Tartronate semialdehyde reductase: side chain replacements in a three-helix minibinder

The binder covers a largely helical surface of tartronate semialdehyde reductase, a bacterial enzyme that interconverts tartronate semialdehyde and glycerate. Much of this surface is greasy, with small and medium-sized side chains lying close together, but lysines, asparagines and a tyrosine break it up, so it offers charge and hydrogen bonding as well as hydrophobic contact. The structures here are models, and every verdict on binding is a calculation, drawn from how a structure prediction model rated the interface.

The target chain, which may be one domain of the enzyme: MGGDKAIFDKYYDLMKAMAGSVVHTGEIGAGNVTKLANQVIVALNIAAMSEALTLATKAGVNPDLVYQAIRGGLAGSTVLDAKAPMVMDRNFKPGFRIDLHIKDLANALDTSHGVGAQLPLTAAVMEMMQALRADGLGTADHSALACYYEKLAKVEVTR

The starting binder, 64 residues long: SVDEMLARYSVDELWELYSYLADLQDYYDDRARAGIDVEFSEFMIALLLRMSNMVMREIRRQMQ

In silico complex, binder last:
Amino acid sequence: MGGDKAIFDKYYDLMKAMAGSVVHTGEIGAGNVTKLANQVIVALNIAAMSEALTLATKAGVNPDLVYQAIRGGLAGSTVLDAKAPMVMDRNFKPGFRIDLHIKDLANALDTSHGVGAQLPLTAAVMEMMQALRADGLGTADHSALACYYEKLAKVEVTR
Amino acid sequence: SVDEMLARYSVDELWELYSYLADLQDYYDDRARAGIDVEFSEFMIALLLRMSNMVMREIRRQMQ
Repeated sequence: MGGDKAIFDKYYDLMKAMAGSVVHTGEIGAGNVTKLANQVIVALNIAAMSEALTLATKAGVNPDLVYQAIRGGLAGSTVLDAKAPMVMDRNFKPGFRIDLHIKDLANALDTSHGVGAQLPLTAAVMEMMQALRADGLGTADHSALACYYEKLAKVEVTR
Repeated sequence: SVDEMLARYSVDELWELYSYLADLQDYYDDRARAGIDVEFSEFMIALLLRMSNMVMREIRRQMQ
């Protein structure tokens, strides 16, 4: 199996002929791996944000005050700034759909199995997204991952 | 030739490759729209589009 790495290997000679360059073919392979790494980090950042803001909400602290307090430090990220407001405003209009993120994480996991890398947090987050898809949220923005945590803690992360 | 190589693959294999190229193209399109590494992203988009057009042309030929 092996995911996108296996596809790259299978079609390498054809892609080299089409691209006309060993260097450009290498950029395609490296670009695909970079895409998968990106999608792993984005998903994990959303999960971390969702868990942390759910904790704050359950503890009786306004999640927007927490968000503002942490966004400028090491907990900050482009993901936090893009997605925390969406969650707190209950705006799950995509963005980037949960269905599409599941596809990318499955690809990352298949690739990891082929190359011998372990992605345990990615596996957990993909299962959370799968649970949300089963609840009918496959077409919602991936920030709807917060709903997984909200259901368990029985709170809503709102501002 | 590129055309001779393409013809050695089944339609299903060509769709598999097309999807691979198109998904990567979408990634770089999103990066360019976000203003990230725009020059390189646009280079990758152009390369991937040219390649996916070659694959699609052969798919269409085989599906005659």

In the starting model, the binder's first helix set Val2, Met5 and Leu6 against target residues Asp13, Leu14, Ala17 and Met18. Its second helix ran past target Lys10, Tyr11, Ile28 and Asn32, with acidic residues near target lysines. Its third helix placed a mostly hydrophobic face against target Met18, Ala19, His24 and Ile28.

Trial 1 combined three replacements: glutamate 16 to aspartate, tyrosine 28 to tryptophan and leucine 47 to isoleucine. Glu16, on the second helix, lay against target Ile7 and Tyr11, paired its charge with Lys10 and hydrogen-bonded to Tyr11. Tyr28 sat against target Gly31, and Leu47, on the third helix, against Ala19, His24 and Ile28. The triple variant ranked far lower than the start, which remained the running best. The model did not settle on a reliable placement for it, so there are no new contacts to explain the drop, and none of the three can be singled out.

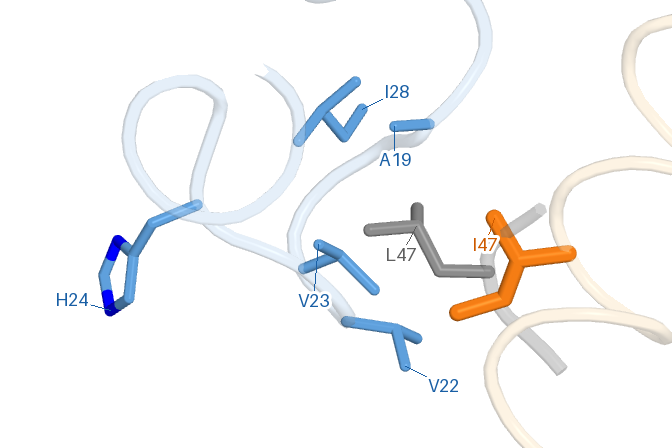
Leucine 47 to isoleucine, with the old side chain in gray, the new one in orange and target residues Ala19, Val22, Val23, His24 and Ile28 in blue. Only one of the repeated predictions is pictured each time, with dashes for its possible hydrogen bonds; the text follows the consensus of the predictions, so the two can differ.

Trial 2 was the replacement of aspartate 26 to serine, on the second helix. Asp26 had no lasting contact with the target in the starting model. Predicted binding was essentially unchanged, and the running best stayed. Ser26 made no lasting contact either, which fits the flat result.

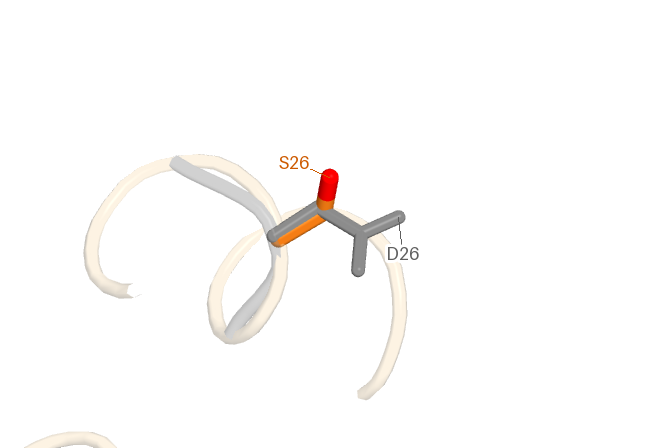
Aspartate 26 to serine, with no target residue close enough to be drawn.

Trial 3 was phenylalanine 43 to threonine, on the third helix. The phenylalanine ring rested against target His24. The variant ranked about level with the running best, which was kept. Thr43 no longer reached the target in any lasting way, so the contact with His24 probably contributed little to the prediction.

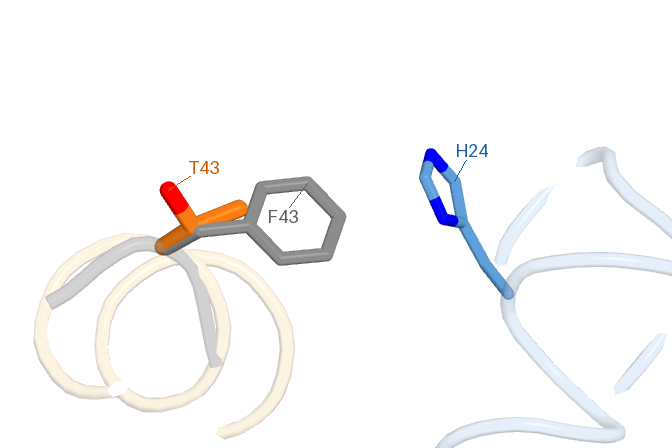
Phenylalanine 43 to threonine, beside target His24.

Trial 4 was leucine 17 to phenylalanine, in the middle of the second helix's contact face. Leu17 nestled among target Tyr11, Leu14 and Met15. Predicted binding was far weaker, and the running best stood. No dependable placement came out of the model, so the new contacts are unknown; one possible reason is that the larger aromatic ring was too bulky for a space that suited leucine.

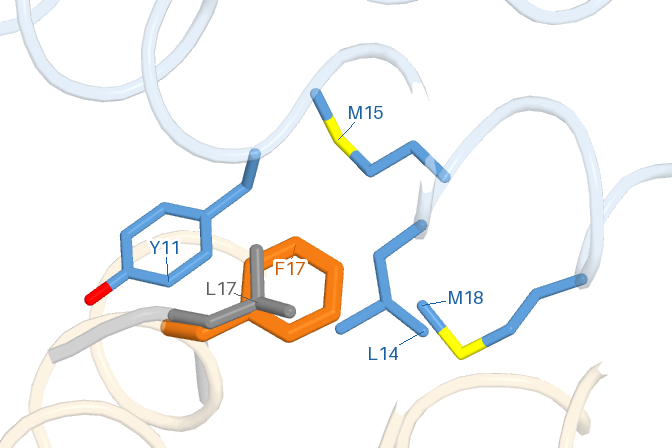
Leucine 17 to phenylalanine, the variant laid onto the earlier design's pose, with target Tyr11, Leu14, Met15 and Met18.

Trial 5 brought together glutamate 16 to glutamine, leucine 48 to asparagine and arginine 50 to alanine. Glu16 had the contacts described in trial 1, including the charge pair with target Lys10. Leu48 lay against target Ile28, and the side chain of Arg50 hydrogen-bonded to the backbone of Met18. The combination was expected to hurt binding badly, so the running best did not change. Gln16 kept its contacts with Ile7 and Tyr11 but, being uncharged, lost the salt bridge to Lys10. Asn48 lost its hold on Ile28, while Ala50 met Val22 and Ile28 and hydrogen-bonded through its backbone to Asn32. The binder also shifted: Trp15 reached target Gly95, Tyr18 reached Phe96, and Asp26 took over from Asp23 in pairing with Lys103, while Tyr20 left Ile28 and Asn32. Lost charge and lost greasy contact may both have counted, but the trial cannot separate them.

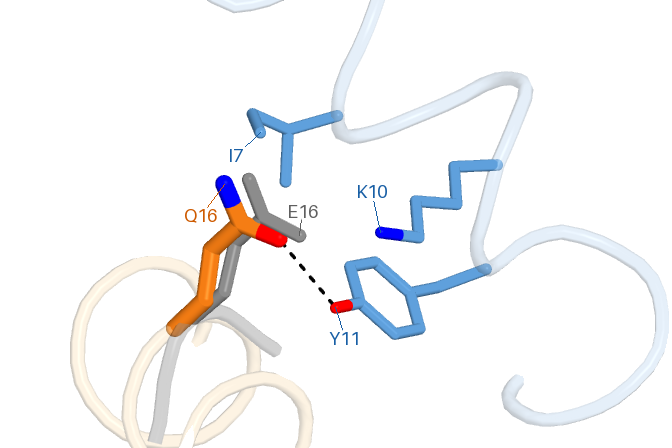
Glutamate 16 to glutamine, the old binder laid onto the new pose, with target Ile7, Lys10 and Tyr11.

Trial 6 joined glutamate 16 to aspartate, aspartate 23 to glutamate and leucine 47 to phenylalanine. Glu16 and Leu47 had the contacts already described, and Asp23 formed a salt bridge with target Lys103. Predicted binding was about the same, and the running best was retained. The binder moved again. Asp16 now paired with target Lys93, Glu23 with Arg97, and Phe47 lay against Ala19, Val22 and Val23. Trp15 gained Ala82 and Gly95, and Tyr18 gained Phe96, while Tyr20 gave up Phe8, Ile28 and Asn32. The gains and losses may roughly have cancelled.

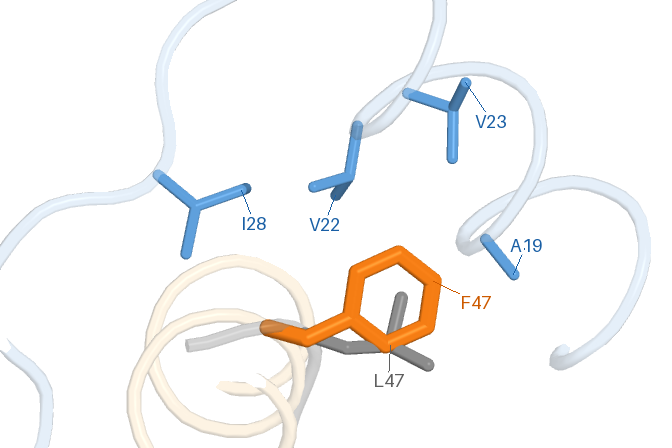
Leucine 47 to phenylalanine, the old binder laid onto the new pose, with target Ala19, Val22, Val23 and Ile28.

Trial 7 was glutamate 13 to aspartate, near the start of the second helix. Glu13 lay along target Lys10 and Tyr11, formed a salt bridge with Lys10, and hydrogen-bonded to Tyr11 through its own backbone. The variant ranked level with the running best, which stayed in place. Asp13 kept the salt bridge, the backbone hydrogen bond and the contact with Tyr11, and its side chain added a hydrogen bond to Tyr11. Retaining the negative charge probably explains why so little changed.

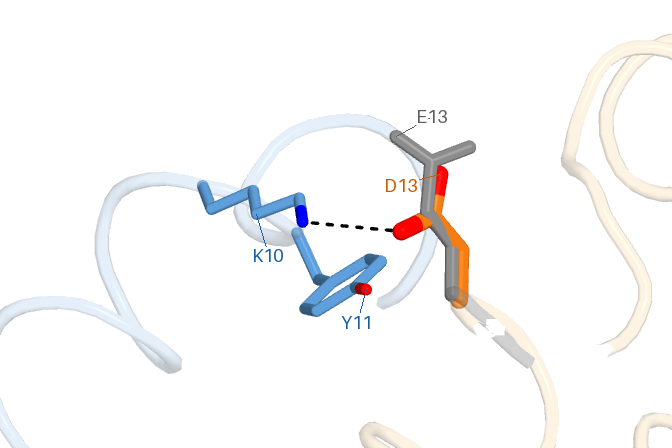
Glutamate 13 to aspartate, with target Lys10 and Tyr11.

Trial 8 combined leucine 17 to phenylalanine, phenylalanine 40 to tyrosine and phenylalanine 43 to leucine. Leu17 touched target Tyr11, Leu14 and Met15, Phe40 leaned on Glu27, and Phe43 met His24. The triple variant ranked far lower, and the running best was unchanged. Phe17 held all of leucine's contacts and added Met18, Tyr40 only grazed Ala30 and Gly31, and Leu43 lost touch with the target. Elsewhere, Leu24 came away from Ile28 and Met51 from Ala19. These modest losses do not fully account for so large a drop, though the bulk of Phe17 may again have been a burden.

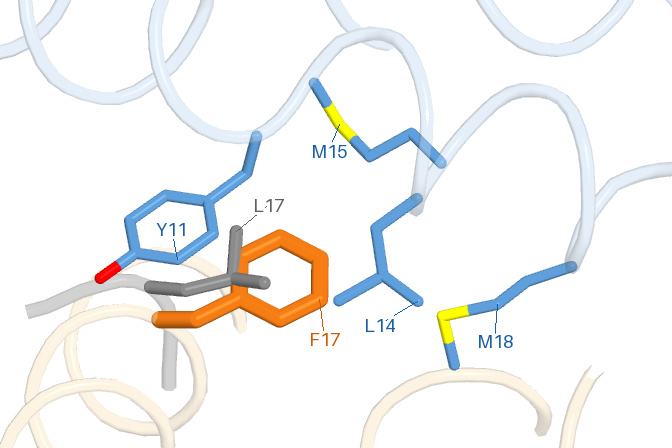
Leucine 17 to phenylalanine, with target Tyr11, Leu14, Met15 and Met18.

Trial 9 was methionine 44 to leucine, on the third helix, where Met44 touched target Glu27 and Ile28. Predicted binding was nearly unchanged, and the running best was kept. Leu44 stayed against Ile28 but left Glu27, which Phe43 now met instead. The side chain of Tyr28 gained a hydrogen bond to the backbone of Gly31, while Tyr20 lost Met15 and Ile28, and Leu24 lost Ile28. One hydrophobic side chain had replaced another, which probably kept the effect small.

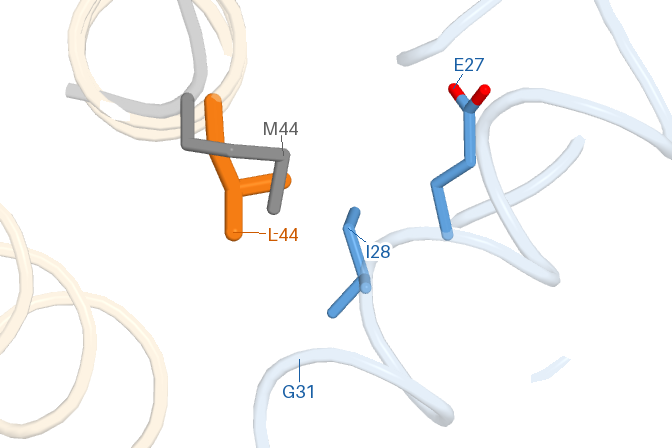
Methionine 44 to leucine, with target Glu27, Ile28 and Gly31.

Trial 10 was leucine 24 to phenylalanine, on the second helix. Leu24 fitted against target Ile28, Gly31 and Asn32. Predicted binding was much weaker, leaving the running best as it was. Phe24 touched the same three residues, but neighbouring contacts disappeared: Tyr20 with Asn32, Tyr27 with Asn38, and Met44 with Ile28. The larger ring may have crowded its surroundings.

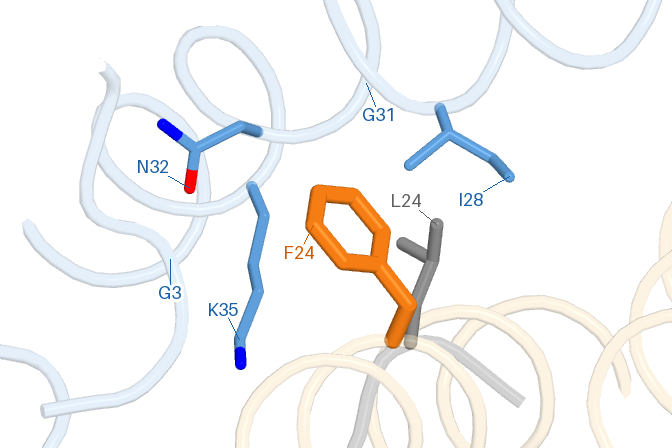
Leucine 24 to phenylalanine, with target Gly3, Ile28, Gly31, Asn32 and Lys35.

Trial 11 was leucine 49 to tryptophan, on the third helix. Leu49 had no lasting contact with the target. This variant ranked higher than the start and became the running best, so Trp49 was carried forward. The tryptophan lay across target Thr34, Lys35 and Asn38, and the binder settled into a shifted position. There, Trp15 met Ala82 and Gly95, and Tyr18 met Gly95, at the cost of Tyr20's contacts with Ile28 and Asn32 and the salt bridge between Asp23 and Lys103. The likely reason for the gain is the broad new contact from a large aromatic side chain, though the shift may have contributed.

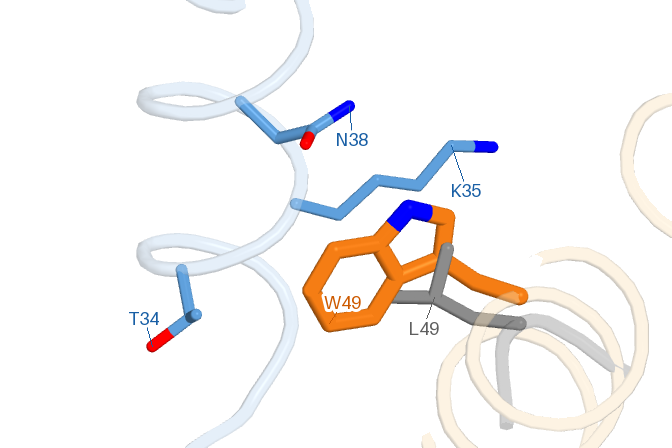
Leucine 49 to tryptophan, the old binder laid onto the new pose, with target Thr34, Lys35 and Asn38.

Trial 12, now built on the Trp49 design, combined glutamate 16, leucine 17 and aspartate 26, each to phenylalanine. Glu16 and Leu17 had kept their original contacts. Asp26, in the shifted position, lay against target Leu100 and formed a salt bridge with Lys103. The variant was expected to hurt binding severely, and the running best held. Phe16 still touched Ile7 and Tyr11, Phe17 touched Tyr11, Leu14, Met15 and Met18, and Phe26 covered Phe96, Leu100, Lys103 and Asp104. Tyr9's side chain gained a hydrogen bond to the backbone of Lys10, and Ser19 reached Gly95, while Glu13 lost its packing against Tyr11 and Tyr20 lost Phe8. A plausible reason is that two acids facing Lys10 and Lys103 were gone, but the three effects cannot be divided.

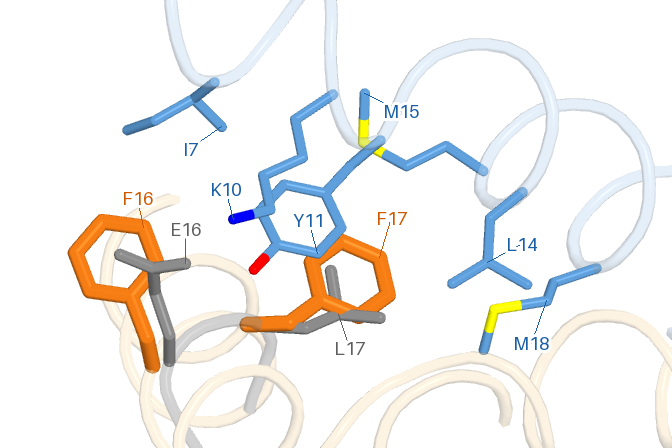
Leucine 17 and glutamate 16, both to phenylalanine, with target Ile7, Lys10, Tyr11, Leu14, Met15 and Met18.

Trial 13 was arginine 60 to lysine, towards the end of the third helix. Arg60 lay against target Thr78 and hydrogen-bonded to it. Predicted binding was unchanged to any meaningful degree, and the running best stayed. Lys60 kept the hydrogen bond but not the closer packing, so the polar contact was probably the part worth preserving.

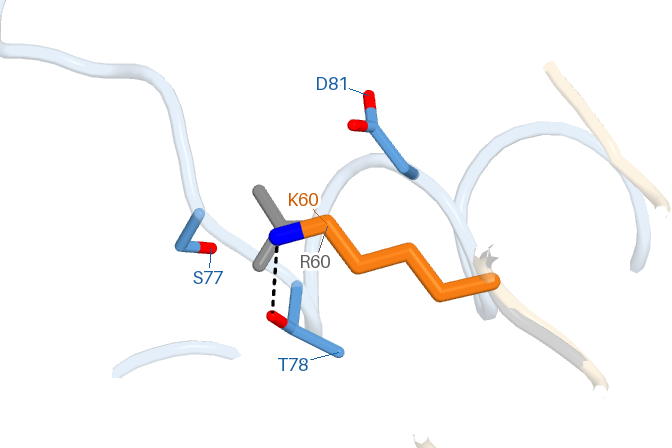
Arginine 60 to lysine, with target Ser77, Thr78 and Asp81.

Trial 14 was leucine 47 to proline, within the third helix. In the running best, Leu47 sat against target Ala19 and Val22. The variant ranked lower, and the running best was not replaced. Pro47 made only a slight contact with Val22, and Glu42 lost its contact with Asn32. Proline fits poorly inside a helix and is also smaller than leucine, and either could explain the loss.

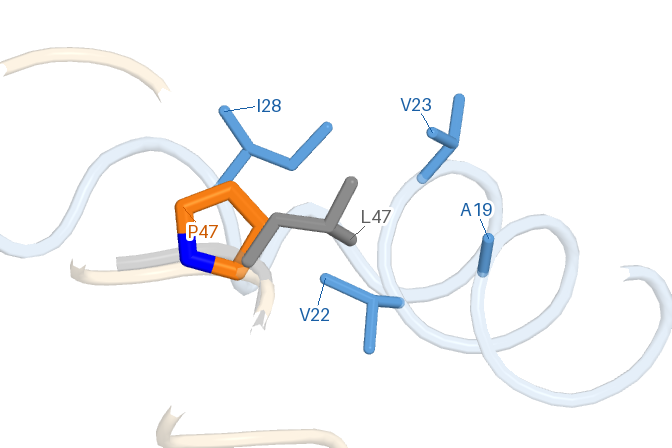
Leucine 47 to proline, with target Ala19, Val22, Val23 and Ile28.

Trial 15 grouped glutamate 42 to aspartate, isoleucine 45 to valine and alanine 46 to threonine, all on the third helix. Glu42 and Ile45 lay against target Asn32, while Ala46 lightly brushed Ile28 and Asn32. Predicted binding was about the same, and the running best remained. Asp42 hydrogen-bonded to Asn32, Val45 skimmed Asn32 and Lys35, and Thr46 made firmer contact with Ile28. These small gains and losses may have balanced.

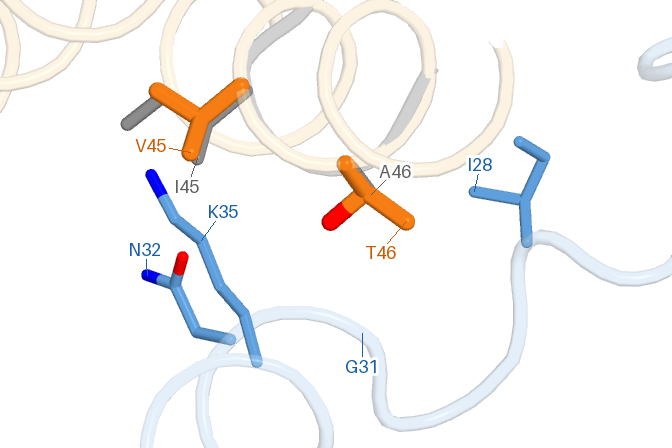
Alanine 46 to threonine and isoleucine 45 to valine, with target Ile28, Gly31, Asn32 and Lys35.

Trial 16 combined aspartate 23 to glutamate, aspartate 26 to serine and arginine 50 to asparagine. In the running best, Asp23 formed a salt bridge with target Arg97, and Asp26 met Leu100 and paired with Lys103. Arg50 lay against Val22, with its side chain hydrogen-bonded to the backbone of Glu27. Predicted binding was improved, and the triple variant became the running best, carrying all three replacements forward along with Trp49. Glu23 kept the salt bridge to Arg97, Ser26 hydrogen-bonded to Lys103 through both backbone and side chain, and Asn50 lay against Val22 and Glu27. Ser19 gained Gly95, while Tyr18 lost it and Glu42 lost Asn32. The new hydrogen bonding to Lys103 may have helped, but no variant isolates it in this position of the binder.

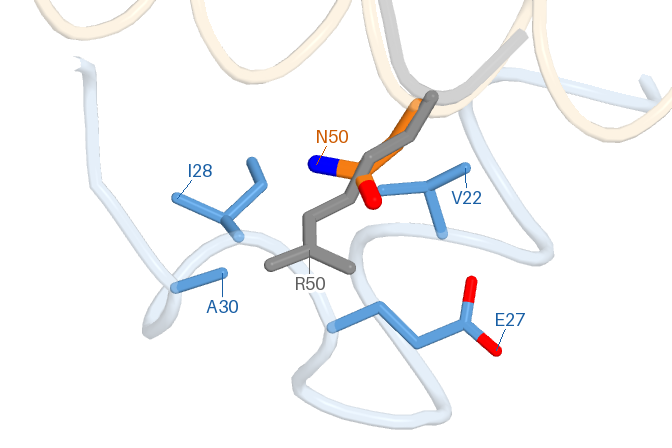
Arginine 50 to asparagine, with target Val22, Glu27, Ile28 and Ala30.

Trial 17 joined leucine 6 to phenylalanine, glutamate 16 to leucine and leucine 17 to glutamine. Leu6 touched target Leu14, Glu16 served Ile7, Lys10 and Tyr11, and Leu17 sat among Tyr11, Leu14 and Met15. Predicted binding was reduced, so the running best stood. Phe6 covered Tyr11 and Leu14, but Leu16 made no lasting contact, and Gln17 was left with a hydrogen bond to Tyr11. The binder shifted too: Met5 gained Tyr11 and Phe43 gained Ala19 and Val22, while Val2 lost Ala17 and Met18, and Met5 lost Ala17. Polarity had been swapped at two neighbouring positions, removing a charge near Lys10 and placing a polar group among greasy residues, which probably hurt.

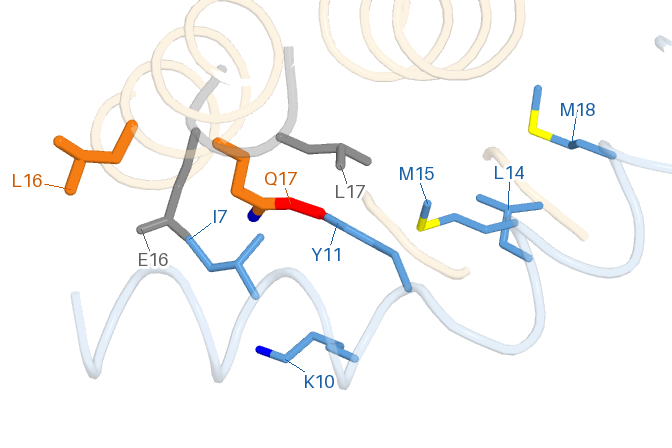
Leucine 17 to glutamine and glutamate 16 to leucine, with target Ile7, Lys10, Tyr11, Leu14, Met15 and Met18.

Trial 18 was methionine 56 to glutamine, on the third helix, where Met56 touched target Thr78. The variant ranked on a par with the running best, which was kept. Gln56 still lay against Thr78, consistent with the small effect.

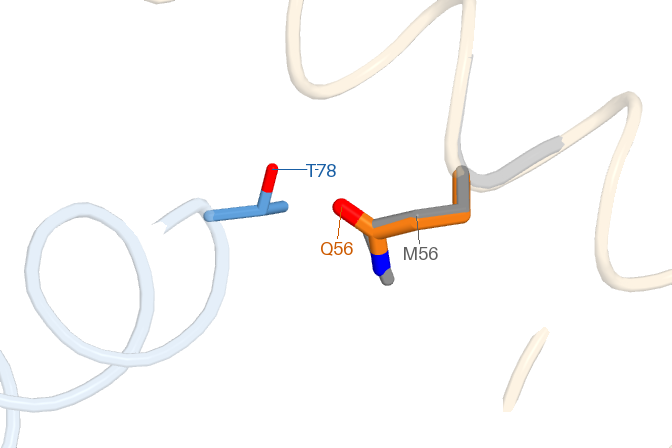
Methionine 56 to glutamine, with target Thr78.

Trial 19 was glutamate 42 to serine, on the third helix. Glu42 made only a glancing contact with target Asn32. Predicted binding was effectively unchanged, and the running best stayed. Ser42 had no lasting contact, so little was lost.

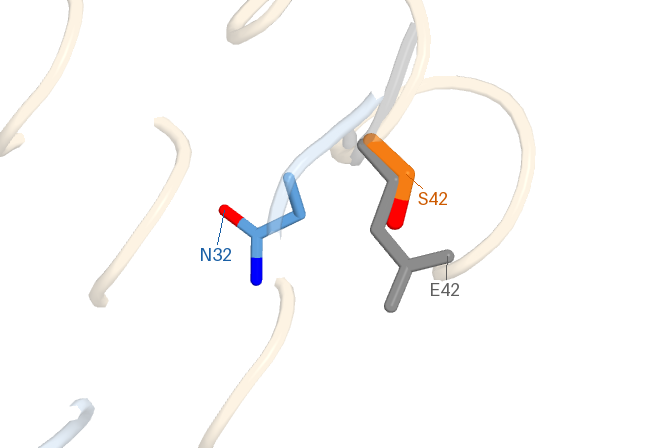
Glutamate 42 to serine, with target Asn32.

The best design overall was therefore the one from trial 16, which differs from the start by glutamate 23, serine 26, tryptophan 49 and asparagine 50. Its predicted binding was far stronger than that of the starting design.

The best design: SVDEMLARYSVDELWELYSYLAELQSYYDDRARAGIDVEFSEFMIALLWNMSNMVMREIRRQMQ

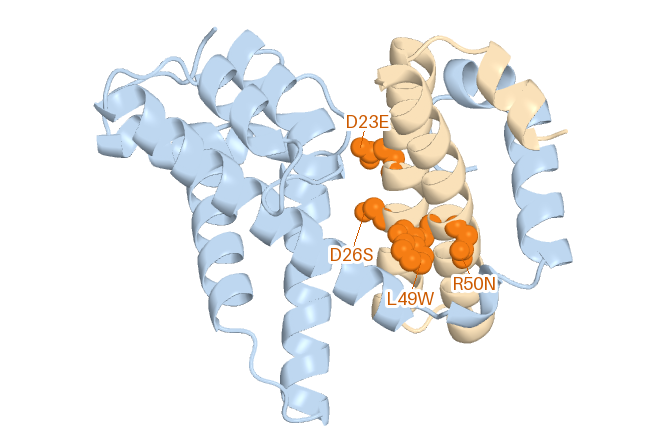
The whole final complex, with the target in pale blue, the binder in pale orange and the side chains that differ from the start as orange spheres.

For this target, the predictions favor a binder that matches greasy contacts with medium-sized side chains and keeps acids near the basic residues. Position 17 should stay leucine, against target Tyr11, Leu14 and Met15: phenylalanine alone was heavily penalized, and glutamine appeared only in a weaker combination. Leucine is also favored at 24, where phenylalanine cost a great deal. Position 47 suits a hydrophobic side chain, and proline should be avoided there; phenylalanine was tolerated in one combination, while isoleucine was tried only in a group that fared badly.

An acid at 13 serves target Lys10, and either glutamate or aspartate will do. Glutamate at 16 makes the same charge pair and is the safer choice, though its replacements were always tested alongside others. The clearest single gain came from tryptophan at 49, spread over Thr34, Lys35 and Asn38. Glutamate at 23, facing Arg97, serine at 26, facing Lys103, and asparagine at 50, against Val22 and Glu27, are favored as a set, with their separate shares unknown. Positions 42, 43, 44, 56 and 60 accepted the single replacements tried there with little change, so they offer room for other needs.